# Shaping a minibinder against XisI

Our target is the XisI protein from Bacteroidota: MKKVKKYGDAISTLLKGYQHDLSSQNIEEHIITDYKHGHFQLLRTGWADENTYRMGILLHFQIKPSGKIWILANWTEDDVAKALIDLGVKKEDIVLGFQPEFVRPYSGYAVA

We start from this 93-residue minibinder: SNSPQEKFEELKEEVQDLIGKGSQKIHNKLIDAIERLAIHVKNHPELFGEKGKELGNAAKEILKLVKEIRQSPEYREEKFLEIMKNLALILAQ

Computed backbone of the complex, before any changes:
Amino acid sequence: MKKVKKYGDAISTLLKGYQHDLSSQNIEEHIITDYKHGHFQLLRTGWADENTYRMGILLHFQIKPSGKIWILANWTEDDVAKALIDLGVKKEDIVLGFQPEFVRPYSGYAVA
Amino acid sequence: SNSPQEKFEELKEEVQDLIGKGSQKIHNKLIDAIERLAIHVKNHPELFGEKGKELGNAAKEILKLVKEIRQSPEYREEKFLEIMKNLALILAQ
Repeated sequence: MKKVKKYGDAISTLLKGYQHDLSSQNIEEHIITDYKHGHFQLLRTGWADENTYRMGILLHFQIKPSGKIWILANWTEDDVAKALIDLGVKKEDIVLGFQPEFVRPYSGYAVA
Repeated sequence: SNSPQEKFEELKEEVQDLIGKGSQKIHNKLIDAIERLAIHVKNHPELFGEKGKELGNAAKEILKLVKEIRQSPEYREEKFLEIMKNLALILAQ
């Protein structure tokens, strides 16, 4: 339980750091969480102009029952796993979950 | 890199570094690095002893699929998964 709180705090800090005031672009950013199942998302919504609707998940993390952080989506150009490590997450507790299982041994993170 | 073996390790490390960066947005950079590694493996099967034929064939399949992905959006996800399956054989070296 202490690890889940620590890792949830790290994820929340990371997501807030990606949250920007995009109101001048007519874009809202939302942090969506489900603490019961350990899901943390940053998503964007809005009409960027009269012809362009934006809706998408930028980042999605899940803390699984094992206590490990699964990165389920990363549509930034950034190394968010490294950012988690800088916030105190152990490298062995990170899984690049959007990668096929047979690739994960070569990621430098946990397989599962 | 001065030798074919040293170049292989350099290209392999570049691919692994991009896999570890863990970004769905840098897909083209990853494909470019995989292509360079595959070209090197195809041209230097002697580095892999008895596995040289198998790895050379894996490299050729990668290069075929990279060309197909760049020419058409059709079935890109399936083709990329097949690239990664062949790549895993090479990265295991």

Let's look at the site. On one side, the binder's loop at positions 22 to 26 runs along target residues N74 to E77, with target F98 nearby. On the other, binder helices 1 and 4 meet a largely nonpolar patch made of target P100, F102, V103 and Y106.

Every structure and outcome here is computed, so the effects on binding may be believable but remain unmeasured. Each step makes substitutions in the binder and is compared with the reference, our leading design at that moment.

## The helices and the nonpolar patch

We begin with I19M, G20Y and K21H. I19 lies against target V103 and S107, its backbone hydrogen-bonded to target Q99. G20 grazes target D79, L96, S107 and Y109, and K21 leans on D79. Predicted affinity falls sharply. M19 keeps the hydrogen bond but loses S107, Y20 presses against target S107 and G108, and the binder's loop slips off target E77 at positions 23 and 26. A ring may be too bulky where glycine sat, though three changes share the blame.

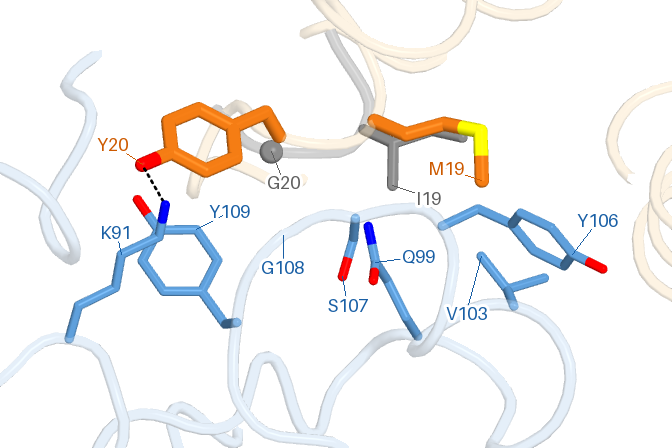
I19M and G20Y near target Q99, V103 and S107, with old side chains in gray, new ones in orange and target residues in blue. In every panel, a dashed line is a polar contact in that particular model; the text goes by what most predictions agree on, which may be fewer bonds.

Now take M84Q alone, in helix 4, where the methionine touches target F102 and V103. This is a better predicted binder, and it becomes the reference. Q84 keeps those partners and adds target P100, while binder Q16 settles against target Y106. Glutamine is nearly as long as methionine, so perhaps it covers the patch while offering a polar tip to water.

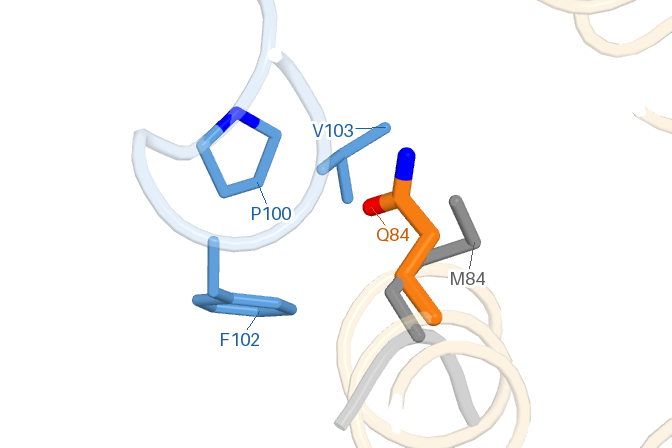
M84Q beside target P100, F102 and V103.

Staying in helix 4, we try E77L, L81Q and A92H. The binder's E77 only brushes target W75, L81 rests on target P100 and F102, and A92 skims target Y106. The variant underperforms badly in silico. Q81 hardly reaches F102, and neither L77 nor H92 makes up for it. Losing leucine's nonpolar contact is a likely cost, though this step doesn't isolate it.

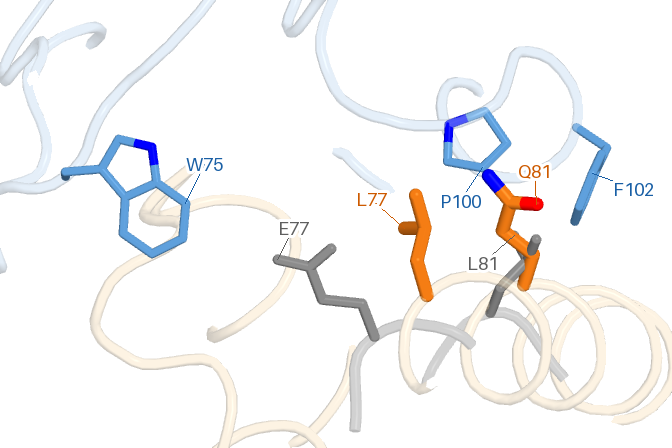
L81Q and E77L in the binder, with target W75, P100 and F102.

## The loop and its flanks

Next come S23Y and Q24W. S23 hydrogen-bonds to the backbone of target T76. Q24 nestles among target A73, N74, W75 and F98, hydrogen-bonding to N74 and W75. The pair is predicted to be strongly deleterious. W24 touches the same neighbours, but the hydrogen bonds at both positions vanish, and binder K25 loses target T76 and E77. Aromatic bulk seems a poor trade for well-placed polar groups.

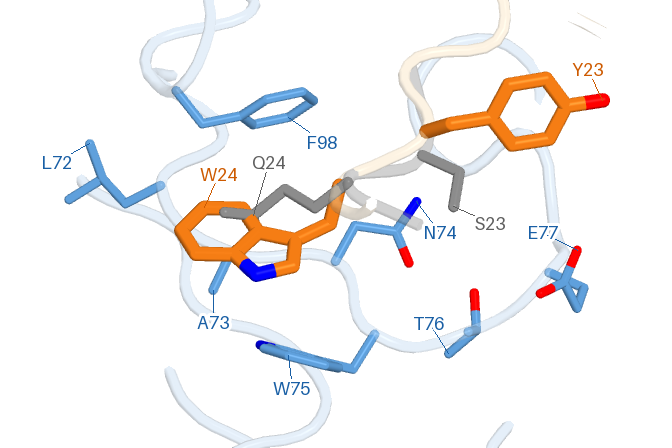
Q24W and S23Y along target A73 to E77 and F98.

What about I19P, S23T and H27I? Here I19 holds target Q99, V103, Y106 and S107, S23 bonds to target T76, and H27, in helix 2, touches target E77. The result is a far poorer predicted binder. No reliable binding arrangement emerges, so we can't read new contacts. Proline lacks the amide hydrogen a helix uses, which makes I19P one suspect.

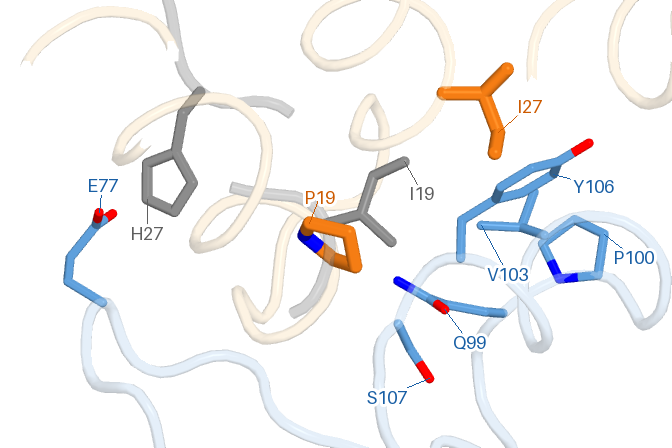
I19P and H27I, with target E77, Q99, V103, Y106 and S107.

Then we rewrite the loop with G22Y, S23N and Q24R. The backbone of G22 hydrogen-bonds to target N74, next to the bonds we just saw from S23 and Q24. By the score, this design is greatly inferior. R24 forms a salt bridge with target E77 and bonds to the backbone of target W75 and T76, Y22 meets target F98, and N23 meets target E77 and D78. But the bonds to N74 are gone. The loop appears to have shifted into a less favorable position.

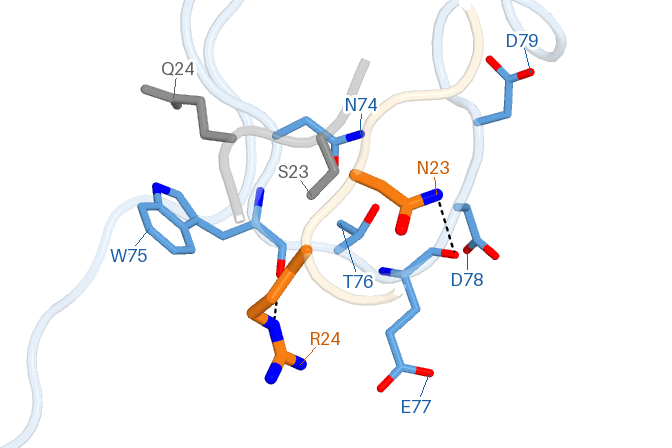
Q24R and S23N beside target N74 to D79, with the old binder overlaid on the new pose.

## The helices around target Y106

Consider Q16P, G20A and L87I. Q16 sits against target Y106, G20 has only glancing contacts, and L87 has no lasting partner on the target. Predicted affinity drops steeply. P16 scarcely reaches Y106, A20 meets target S107, and I87 stays clear of the interface. Proline may distort helix 1, or even a methyl group may crowd position 20; we can't separate the two.

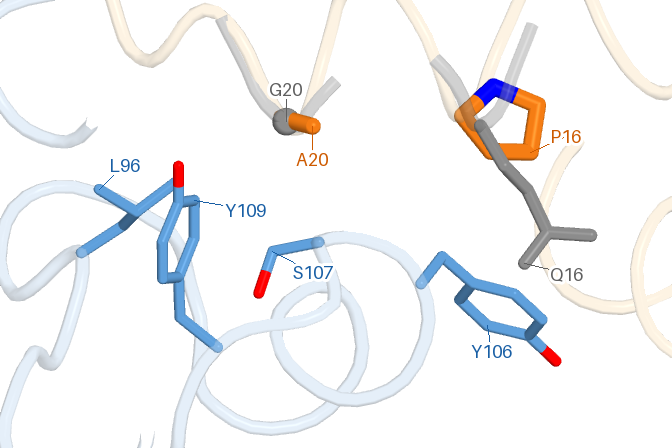
G20A and Q16P near target L96, Y106, S107 and Y109.

Our next pair is K85R and L91F, where lysine lies against target F102 and leucine against target Y106. In silico, it underperforms the reference by a wide margin. Both new side chains keep the same partners, so the contacts don't explain the loss.

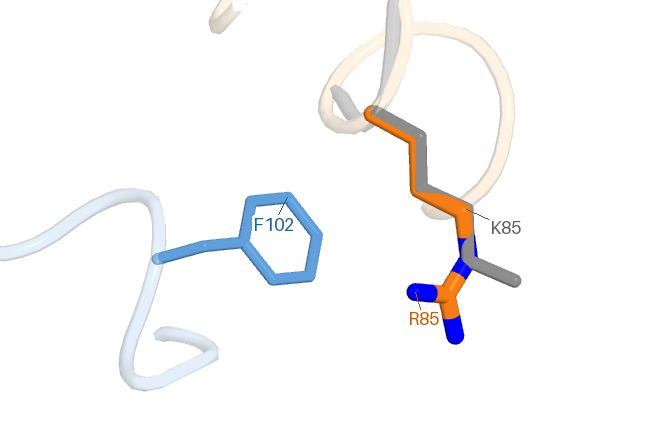
K85R next to target F102.

With L91V alone, we shrink the side chain facing target Y106. That proves a much poorer predicted binder. V91 still touches Y106, but binder Q16 loses that residue and binder Q84 loses target P100. Valine is shorter and less comfortable in a helix, and leucine may have just the shape to seat this face.

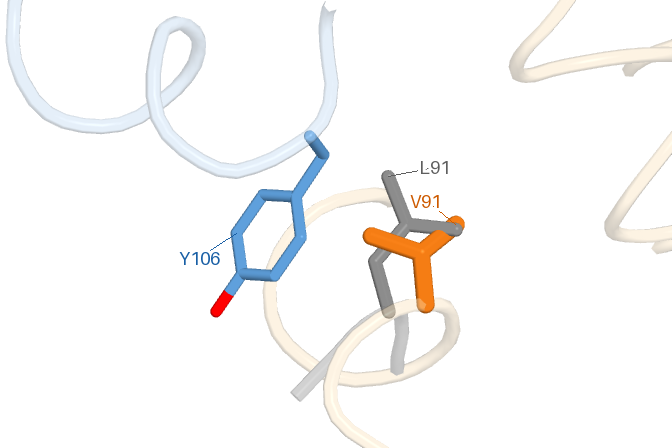
L91V facing target Y106.

Now for Q16K and I26T. Q16 touches target Y106, while I26, in the loop, has no consistent partner in the reference. Predicted affinity rises, and we carry both forward. K16 stays on Y106, T26 reaches target E77, and binder K21 regains target D79. Lysine's long chain can lie along a ring, and threonine may suit an acidic neighbour better than isoleucine does. Either could account for the gain.

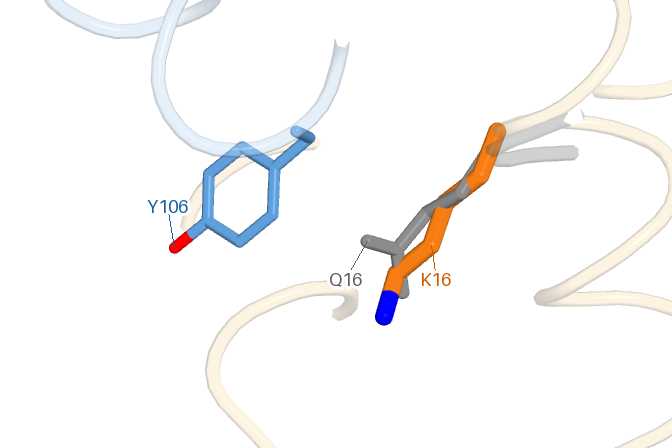
Q16K alongside target Y106.

## The periphery and the loop

P73D changes a binder loop residue that stands apart from the target. The substitution is predicted to be roughly neutral, and we keep the reference. D73 finds no partner either, which probably explains why little changes.

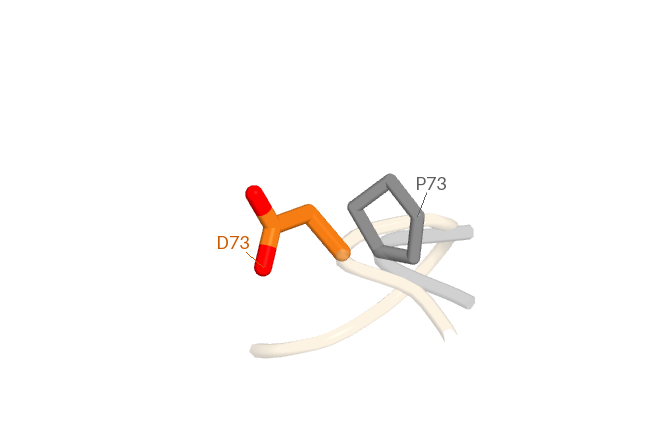
P73D, with no target residue near enough to be drawn.

We turn to G22V, T26R and K85D. G22 bonds to target N74, T26 touches target E77, and K85 rests against target F102. The combination is far inferior by the score. R26 and binder K25 both form salt bridges with E77, yet V22 loses the N74 bond, D85 leaves F102, and binder Q84 comes off target P100 and V103. The new charge pairs apparently cannot repay those losses.

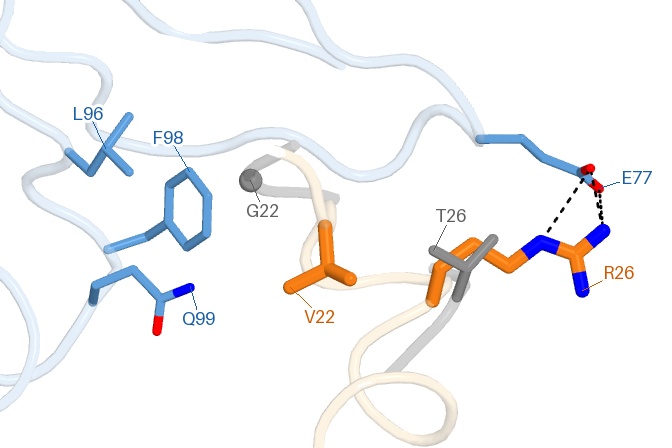
G22V and T26R among target E77, L96, F98 and Q99.

Take E13K in helix 1, with H27Q and R36K in helix 2. None of these residues holds a stable contact with the target in the current reference. The set is predicted to be beneficial, so it becomes our reference. The replacements make no stable contacts either, leaving the gain unexplained. Added positive charge might suit target E77, D78 and D79 from a distance, but that is conjecture.

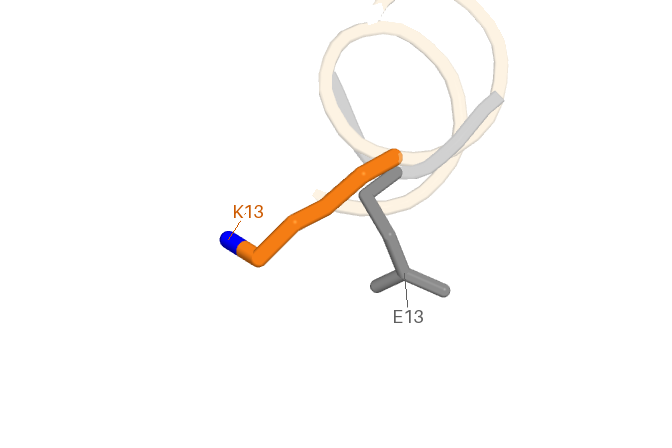
E13K, with no target residue within drawing range.

## Across the patch and the loop

K16Q and Q84M restore two starting residues, replacing the lysine on target Y106 and the glutamine on target P100, F102 and V103. Predicted affinity falls, plainly though not drastically. Q16 only grazes Y106, and M84 misses P100. That agrees with our earlier reading of position 84, although both changes may contribute.

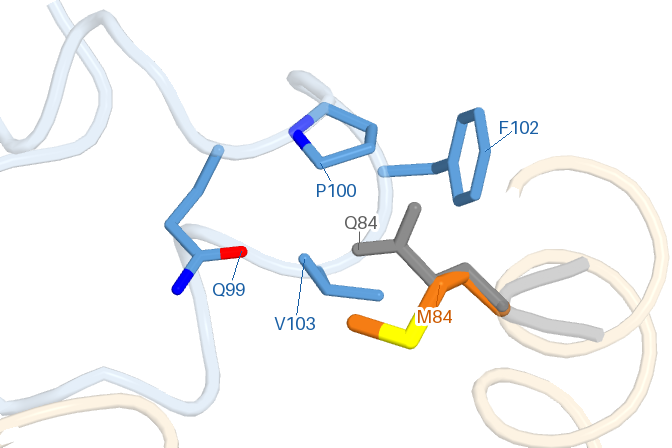
Q84M near target Q99, P100, F102 and V103.

K85P, on its own, replaces the helix 4 lysine lying against target F102. It is predicted to be highly deleterious. P85 still touches F102, but binder L81 no longer does, and binder K21 and S23 lose their hold on target E77. Proline probably bends the helix and unsettles the interface. The arginine and aspartate variants also fared badly, though each carried other substitutions.

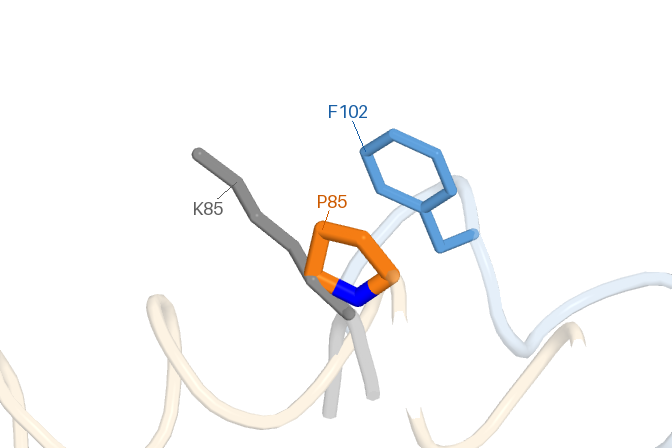
K85P beside target F102.

Now we combine I19M, Q24E and L91W. I19 bridges target Q99, V103, Y106 and S107, Q24 bonds to target N74 and W75, and L91 meets target Y106. The design underperforms severely in silico. The model cannot place it with confidence, so any explanation is tentative. Glutamate lacks glutamine's side-chain hydrogen-bond donor and brings negative charge near an acidic loop, while tryptophan may overfill position 91.

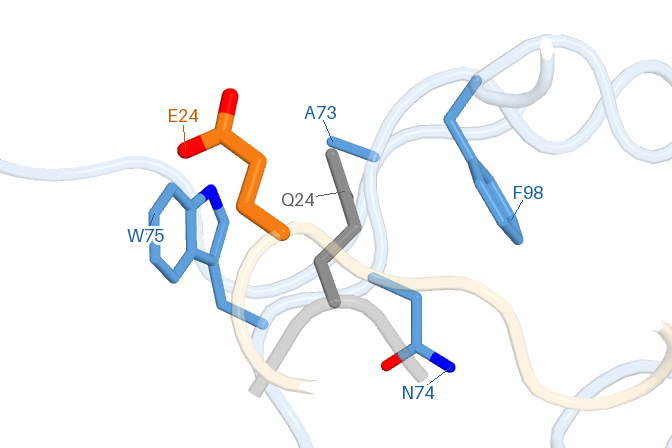
Q24E with target A73, N74, W75 and F98.

## The whole interface

Our best design carries E13K, Q16K, I26T, H27Q, R36K and M84Q. It is a far better predicted binder than the start, and its interface is modelled with confidence.

Here is its sequence: SNSPQEKFEELKKEVKDLIGKGSQKTQNKLIDAIEKLAIHVKNHPELFGEKGKELGNAAKEILKLVKEIRQSPEYREEKFLEIQKNLALILAQ

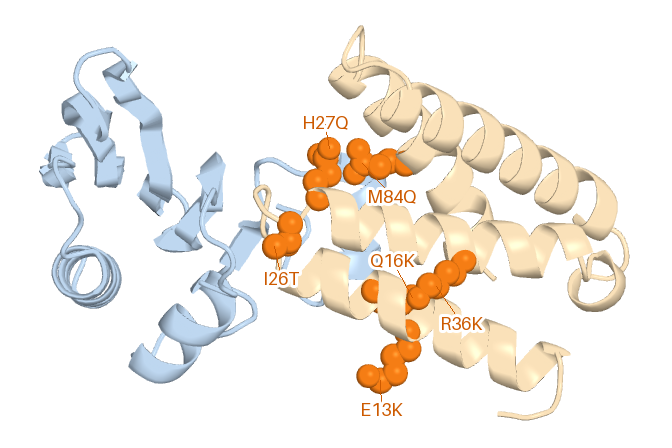
The final complex, with the target in pale blue, the binder in pale orange and side chains that differ from the start as orange spheres.

So what does XisI want? Along target N74 to E77, the predictions favor a hydrogen-bonding binder loop, with glycine at 22, serine at 23 and glutamine at 24, supported by K21, K25 and T26 near the target's acidic residues. Over target P100, F102, V103 and Y106, they favor medium-sized aliphatic side chains at binder positions 19, 81 and 91, together with long, polar-tipped ones: glutamine at 84 and lysine at 16 and 85.

The predictions argue against proline in the contacting helices, shortening L91, enlarging G20 or G22, and trading the loop's hydrogen bonds for aromatic bulk or salt bridges. The evidence is most direct for M84Q, L91V and K85P, each tried alone; the other interface preferences are inferred from substitutions made together.